Target, a fungal (Mucoromycota) 5-formyltetrahydrofolate cyclo-ligase or a domain of it: MSQTIRALKNVLRKEMRKLLNQIPLEVIEQERKICYVPRWNNDEMEMVKLHSYKDYLSLPVNRWNIPEPNHDESRDIASELDLIIMPGLAFDLQGNRLGHGKGYYDKYLAKCQRIYNDKNKPIPKTIALVLESQILKDKLIPTTQYDQKPNLIISHNNIISQ

Starting minibinder, 79 residues: MAKKFSMKFTVRSRGGELDPELDRKIRRIPDNLIDYLNEELEGKVKRFAVFPQEFEDEKGNTHTVTFFLRDADDEEEEE

Backbone model:
Amino acid sequence: MSQTIRALKNVLRKEMRKLLNQIPLEVIEQERKICYVPRWNNDEMEMVKLHSYKDYLSLPVNRWNIPEPNHDESRDIASELDLIIMPGLAFDLQGNRLGHGKGYYDKYLAKCQRIYNDKNKPIPKTIALVLESQILKDKLIPTTQYDQKPNLIISHNNIISQ
Amino acid sequence: MAKKFSMKFTVRSRGGELDPELDRKIRRIPDNLIDYLNEELEGKVKRFAVFPQEFEDEKGNTHTVTFFLRDADDEEEEE
């Protein structure tokens, strides 16, 4: 039997506190929270600023059924991120991720790692929000040395931390 | 005092409508994260990116869900 939800929440709190304590407090200001969403250029993906929930509802929908700001619309591009809610088709108990096969997310994270390393900053923390069926209990997802694991995988009944 | 987080989300479906039981499961996924962000890390996470998630049901329908994180008081203004 897995740990109770309360015990899992306490583990989550401790692990997230460790990860976020590496972020300098001076970059955490009293300004409003800022959300970014993906926009795909032919060669790469970027994270662009949303103005509001209403803004998101008004975005055109691309061929993958994902709201995406028009390519011609000027929008602030994320230069610093604290947290990423990451995509994934499946995850195993070791935190390995199966993507949709396009590689845009993995390319974006590699780009972030280079940029953040150039600035001597840690990469953003990553959290996957998944259904129970997307957690593979008895299988390992093949990975390469370039695959990046989420810091947390959260489902309705489970929390898996790295 | 830093402002609390809240969650809005969108669902875009292909094939058929979102089953109510699956809808309930999806809606509960972020609750623990949002509570944790509001209780333990208020003010420490400001800038975040959200990628859409894709869920497939037993009938083969696909549902694209985006968990949009926002300031709690923005919800009140929209009402």
């Amino acid at each position: 039997m897995s740990q109770t939800i309360r015990a899992l929440k306490n583990v989550l709190r401790k692990e997230m506190r460790k990860l976020l304590n590496q972020i300098p407090l001076e970059v955490i200001e009293q300004e409003r929270k800022i959300c970014y969403v993906p926009r795909w250029n032919n060669d790469e993906m970027e994270m662009v600023k949303l103005h509001s929930y209403k803004d998101y509802l008004s975005l055109p929908v691309n061929r993958w059924n994902i709201p995406e700001p028009n390519h011609d619309e000027s929008r602030d591009i994320a230069s610093e991120l604290d947290l990423i809610i990451m995509p994934g088709l499946a995850f195993d108990l070791q935190g390995n991720r199966l993507g949709h096969g396009k590689g845009y997310y993995d390319k974006y994270l590699a780009k972030c790692q280079r940029i953040y390393n150039d600035k001597n900053k840690p990469i953003p923390k990553t959290i996957a929000l998944v259904l129970e069926s997307q957690i593979l209990k008895d299988k390992l997802i093949p990975t390469t040395q370039y695959d990046q694991k989420p810091n947390l995988i959260i489902s309705h009944n489970n929390i898996i931390s790295q | 005092m830093a402002k609390k987080f809240s969650m809005k989300f969108t669902v875009r479906s292909r094939g058929g409508e979102l089953d109510p039981e699956l809808d309930r499961k999806i809606r509960r996924i972020p609750d623990n994260l949002i509570d944790y962000l509001n209780e333990e890390l208020e003010g420490k996470v400001k800038r975040f990116a959200v990628f859409p998630q894709e869920f497939e049901d037993e009938k083969g329908n696909t549902h694209t869900v985006t968990f949009f994180l926002r300031d709690a008081d923005d919800e009140e203004e929209e009402e």

The site is a largely hydrophobic set of target strands with charged loops at its edge. The binder's second strand, R47 to F51, lies between two of these strands, hydrogen bonding through its backbone to target I34 and Y36 on one side and L83 and I85 on the other. The binder's helix covers target I127, L129 and I154, while its first and fourth strands meet target Y53 and Y56.

All structures and binding outcomes here are predictions, with no experimental measurement behind them. Each design is made from the incumbent, the best sequence so far, and compared with it. Edits always refer to binder positions.

## Design 1

The predicted outcome of N32R+K46D+F55Y for engagement of the target is an improvement. On the helix, R32 gives up a hydrogen bond to target K9 and lies against target I154, H156, N157 and I159. Loop residue 46 keeps its backbone bonds but changes salt-bridge partner from target E31 to K33, although its negative charge now sits near target D82. On the third strand, Y55 retains the ring contacts with target V130, L131 and Q134 and adds a hydrogen bond to the backbone of target L129. Any of these could contribute. All three edits carry forward in the new incumbent.

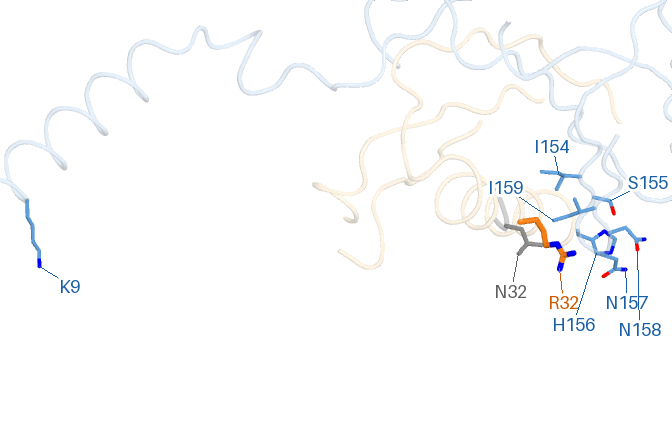
N32R near target K9, I154, H156 and N157, with the old side chain gray, the new one orange and target residues blue. In every panel, a dashed line is a polar contact in that particular model; a bond that most other predictions lack is treated as absent in the text.

## Design 2

Once T10A+F68I+R70Q is in the sequence, affinity is expected to be about the same. The smaller A10, on the first strand, loses target Y53 but keeps Y56. On the fourth strand, I68 loses target C35 but still reaches L50, Y53 and Y56. Loop position 70 is peripheral with either residue. This patch seems to tolerate smaller nonpolar side chains, but the incumbent stays.

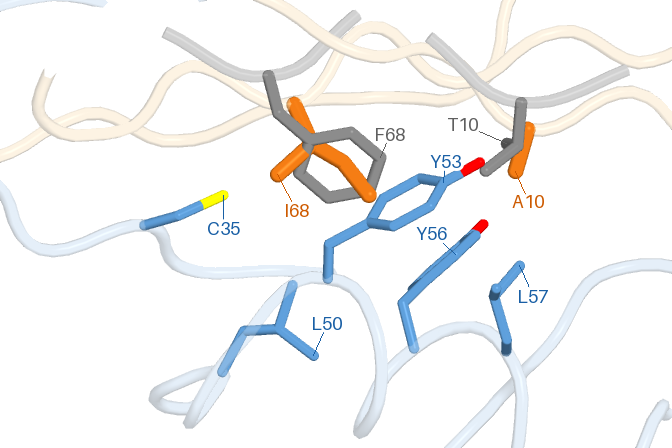
F68I and T10A beside target C35, L50, Y53 and Y56.

## Design 3

After Y36V+L41A+A49G, the binder is predicted to bind much as before. On the helix, V36 leaves target I127 and L152 for L12, R13 and M16, and A41 loses target K125. G49 has no side chain to meet target M47, L81 and I84, yet its backbone bonds to target L83 and I85 survive. The strand pairing may matter more here than the methyl group. The edits are not kept.

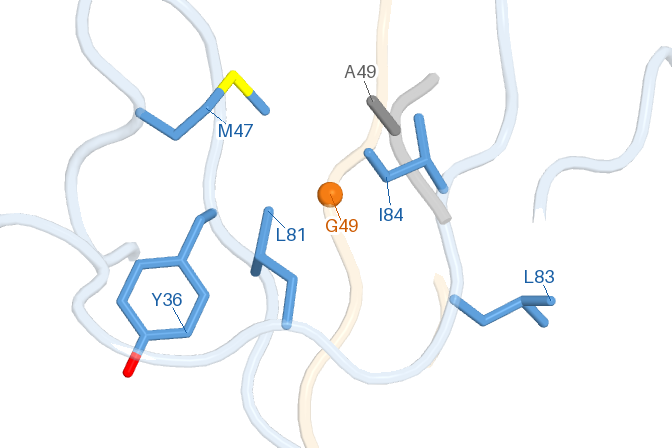
A49G among target M47, L81, L83 and I84.

## Design 4

Predicted binding under I26L+R32L+E56S is essentially preserved. L32 keeps the hydrophobic neighbors, target I154 and I159, and loses the polar H156 and N157, which suggests that arginine is not essential here. Positions 26 and 56 only graze target L131 to begin with, so there is little to lose. The incumbent stands.

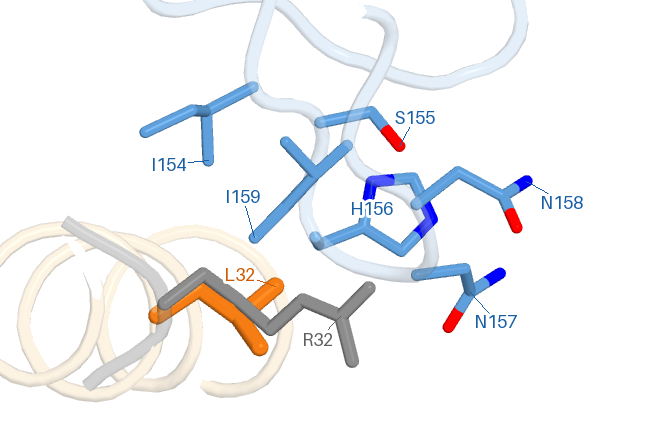
R32L beside target I154, H156, N157 and I159.

## Design 5

Where Y36V+D46N+F67H is made, the binder's modelled affinity slips. V36 shifts as it did in design 3, where the overall result was neutral, so the other edits are likelier causes. N46 replaces the salt bridge to target K33 with a hydrogen bond. H67, on the fourth strand, still touches target L129, but a polar ring is probably a poorer partner for leucine. The edits are dropped.

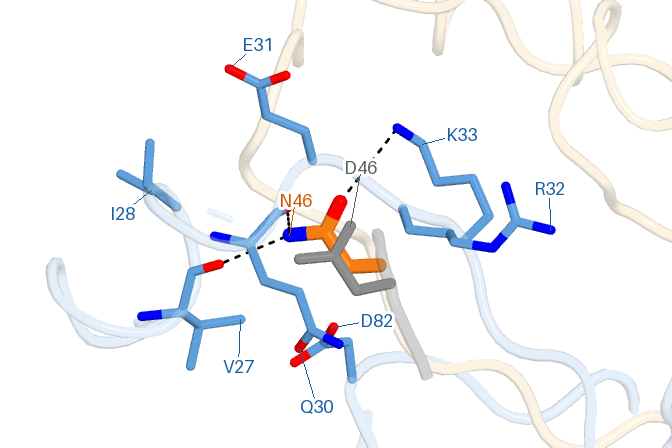
D46N near target E31, K33 and D82, with the old binder laid onto the new pose.

## Design 6

The computed outcome of K8R+R47I+P52F for engagement of the target is a large loss. R8 still rests on target Y53, and I47 keeps its backbone bonds while adding contact with target Y36 and L81. At the end of the second strand, F52 leaves target P38 for W40 and P87, keeping I66. Elsewhere, binder R12 loses its hydrogen bond to target N65. Replacing a compact, rigid proline with a large ring may disturb this loop, though the contacts alone do not explain so large a fall. The incumbent remains.

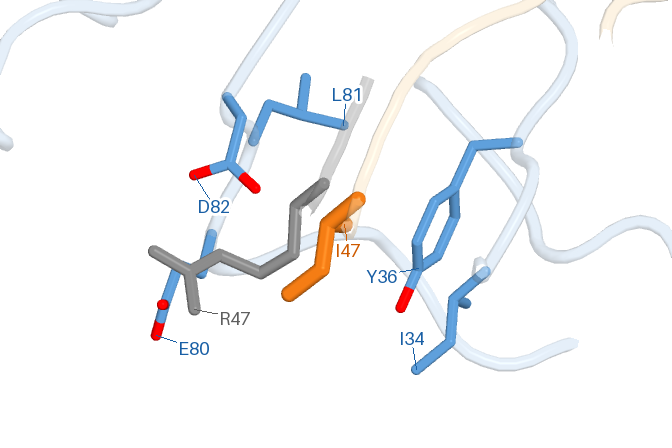
R47I among target I34, Y36, E80, L81 and D82.

## Design 7

Once L37D+F51W+F67Q is in the sequence, predicted affinity is much lower. Binder F51 fills a hydrophobic pocket that includes target P38, M45, M47, I84 and Y105. W51 loses target P38, M47 and I84 and reaches W40 and Y104 instead, as though too large to seat the same way. Q67 puts another polar group against target L129, and D37 places a charge where the helix had a leucine brushing target L83. All three could hurt, and none is kept.

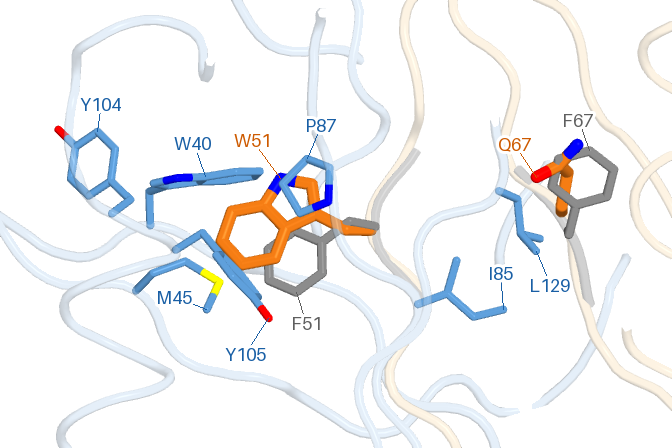
F51W and F67Q with target W40, M45, P87, Y104, Y105 and L129.

## Design 8

After L33V+R47T+T66W, the binder is expected to bind about as well as before. V33, on the helix, loses target I127 but holds L129 and I154. T47 preserves the strand pairing and hydrogen bonds to the backbone of target E80 and D82. On the fourth strand, W66 trades a hydrogen bond with target Y56 for added contact with target I66 and P67. Gains and losses may cancel, and the incumbent is unchanged.

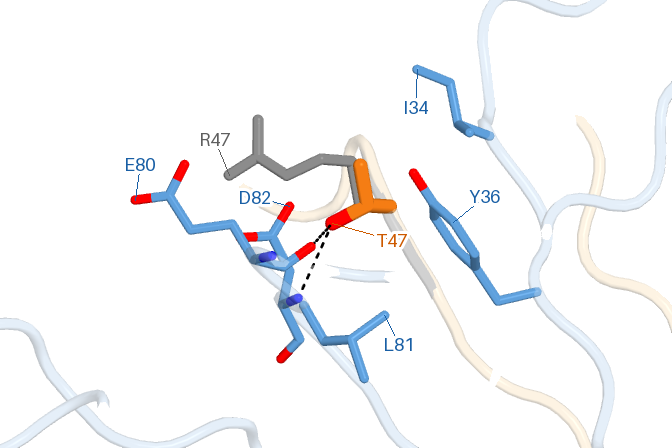
R47T beside target I34, E80, L81 and D82.

## Design 9

Binding under F9S+R14I+L33I is predicted to be impaired. I33 loses target I127, but so did V33 without an overall penalty. On the first strand, S9 still skims target Y53 and I14 still meets target N65. These contacts explain little, although removing the ring at position 9 might weaken the binder's own fold. The edits are discarded.

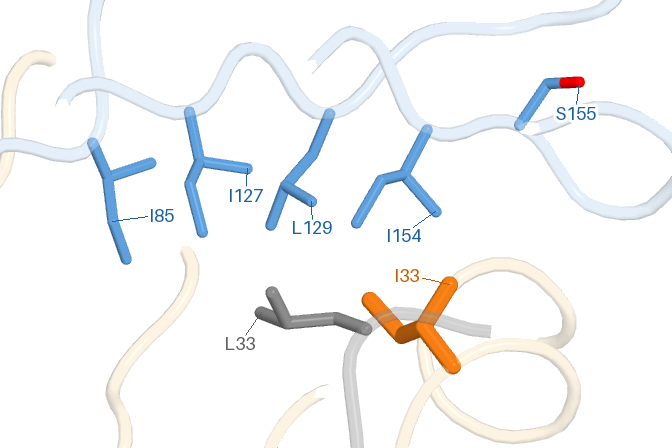
L33I near target I127, L129 and I154.

## Design 10

Where F5L+R32N+D71M is made, the binder's computed affinity climbs. Loop residue D71 had salt bridges to target R32 and K33. M71 instead settles against target C35, L50, S52 and Y53, a surface suited to a flexible nonpolar chain, and its backbone bonds to target R32. L5 moves from target K33 to E31, and binder A2 gains backbone pairing with target E29. The restored N32 hydrogen bonds to the backbone of target S155 and H156.

Binder D46 loses its salt bridge too, so nonpolar contact and backbone bonding appear to outweigh the lost ion pairs. This design becomes the incumbent.

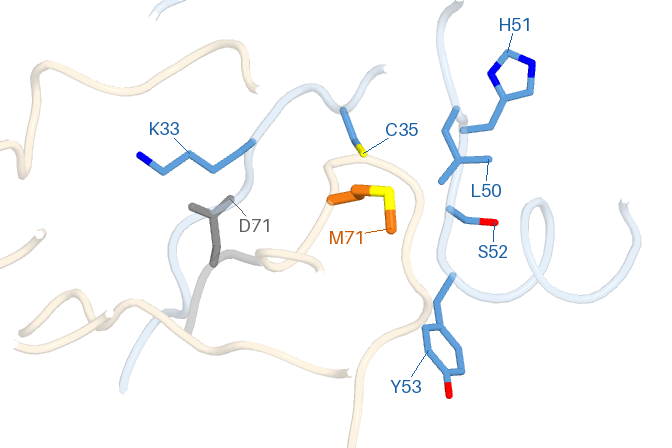
D71M with target K33, C35, L50, S52 and Y53, the old binder laid onto the new pose.

## Design 11

The modelled outcome of R14L+F68I+M71D for engagement of the target is a loss. L14 keeps its contact with target N65, and I68 keeps all the neighbors of F68. D71, however, abandons the patch around target C35 and L50 and touches only K33, while the binder's N-terminus loses its pairing with target E29. This supports a role for methionine at 71, without isolating it. The incumbent keeps M71.

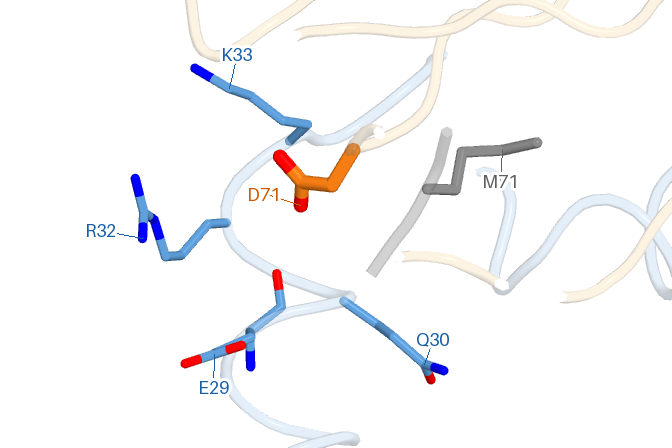
M71D near target E29, Q30, R32 and K33, with the old binder laid onto the new pose.

## Design 12

Once R28E+F48Y+A49E is in the sequence, affinity is expected to be lower. E28, on the helix, largely lets go of target H156. Y48 keeps the contacts of phenylalanine but brings a hydroxyl toward target I34, C35 and L83. E49 gains a hydrogen bond to target Y108, yet its charge lies among target M47, L81 and I84, where shedding water is probably costly. The N-terminal pairing with target E29 is also lost. Nothing carries forward.

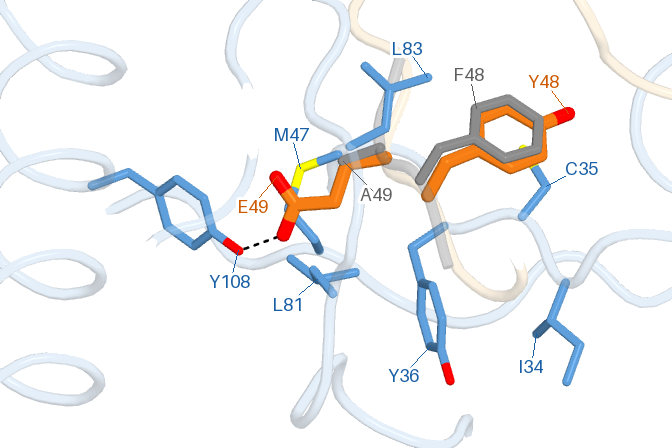
A49E and F48Y among target I34, C35, M47, L81, L83 and Y108.

## Design 13

After L22E+F48Y+E75D, the binder is predicted to bind more loosely. E22 withdraws from target L131, which the helix's leucine had covered. In the tail, the shorter D75 no longer forms a salt bridge with target K54. Y48 adds contact with target I85, but neighboring binder R47 loses its backbone bond to target L83. Both designs with Y48 fare worse, though each has other plausible causes. The incumbent is retained.

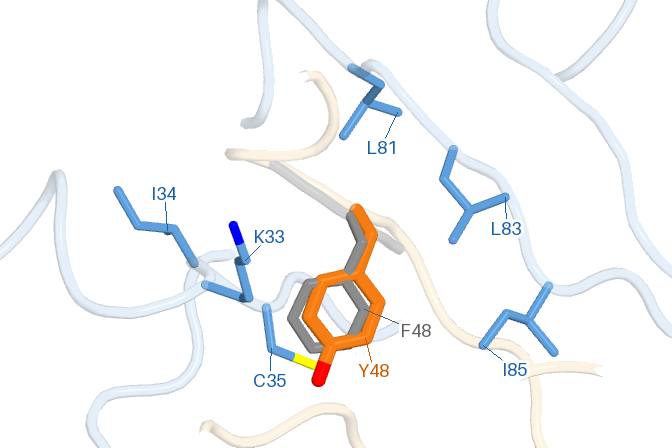
F48Y beside target K33, I34, C35, L83 and I85.

## Design 14

Predicted binding under K44R+V50Y+E76Q is severely impaired. R44, in a loop, remains at the fringe near target D82, and Q76 loses the tail's salt bridge to target R32. Y50 has the same partners as valine, target C35 and I85, so a much larger side chain must fit in the middle of the paired strand. Crowding is a reasonable inference rather than something the contacts show. The binder's N-terminus also loses contact with target I28 and E29. These edits are set aside.

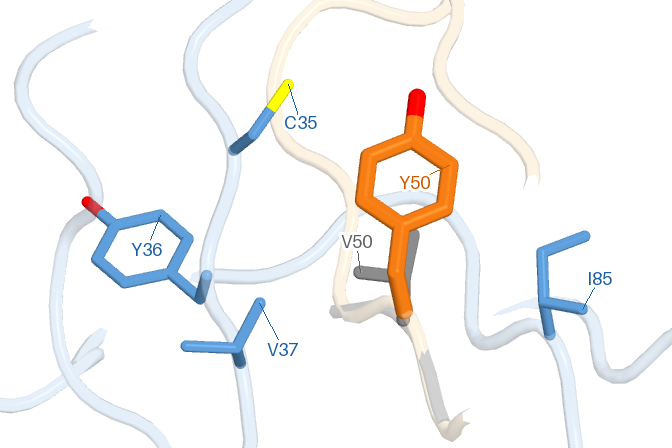
V50Y among target C35, Y36, V37 and I85.

## Design 15

Where K3R+L33I+R47A is made, the binder's predicted affinity slips. R3 gains a salt bridge to target E31, but binder A2 loses its pairing with target E29. I33 keeps the leucine's contacts. A47 retains its backbone bonds while losing target I34, Y36 and E80, including a hydrogen bond to that tyrosine. Since threonine was tolerated earlier, position 47 may need some side-chain contact without requiring arginine. The incumbent holds.

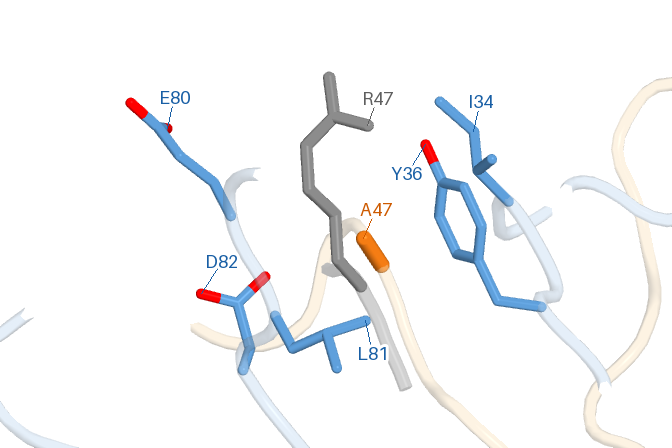
R47A beside target I34, Y36, E80, L81 and D82.

## What the target wants

The best overall is design 10: MAKKLSMKFTVRSRGGELDPELDRKIRRIPDNLIDYLNEELEGKVDRFAVFPQEYEDEKGNTHTVTFFLRMADDEEEEE

It differs from the start by F5L+K46D+F55Y+D71M and is predicted to bind far better, with a confidently modelled interface.

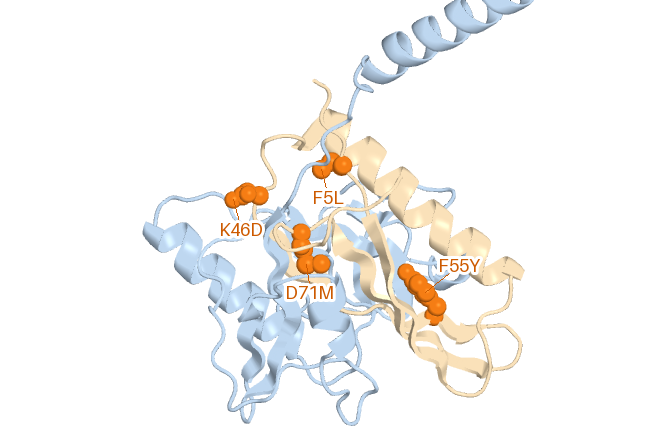
The whole final complex, target pale blue and binder pale orange, with side chains that differ from the start as orange spheres.

The predictions favor a binder whose residues 46 to 51 pair through the backbone with the target's strands. Along this stretch they favor arginine or threonine at 47, phenylalanine at 48 and 51, a small residue at 49 and valine at 50. Around it, they favor nonpolar side chains at binder 22, 33 and 67 over target L129 and L131, with tyrosine at 55 bonding to the backbone nearby. Binder 68 and a methionine at 71 cover the patch at target C35, L50 and Y53, while the N-terminus pairs with target E29 and glutamates at 75 and 76 meet target K54 and R32. Binder position 32 accepts varied chemistry.

The predictions disfavor larger rings at binder 50 to 52, charge at 49, polar residues at 67 and aspartate in place of M71. Because every edit came with others, these preferences are inferred from combinations.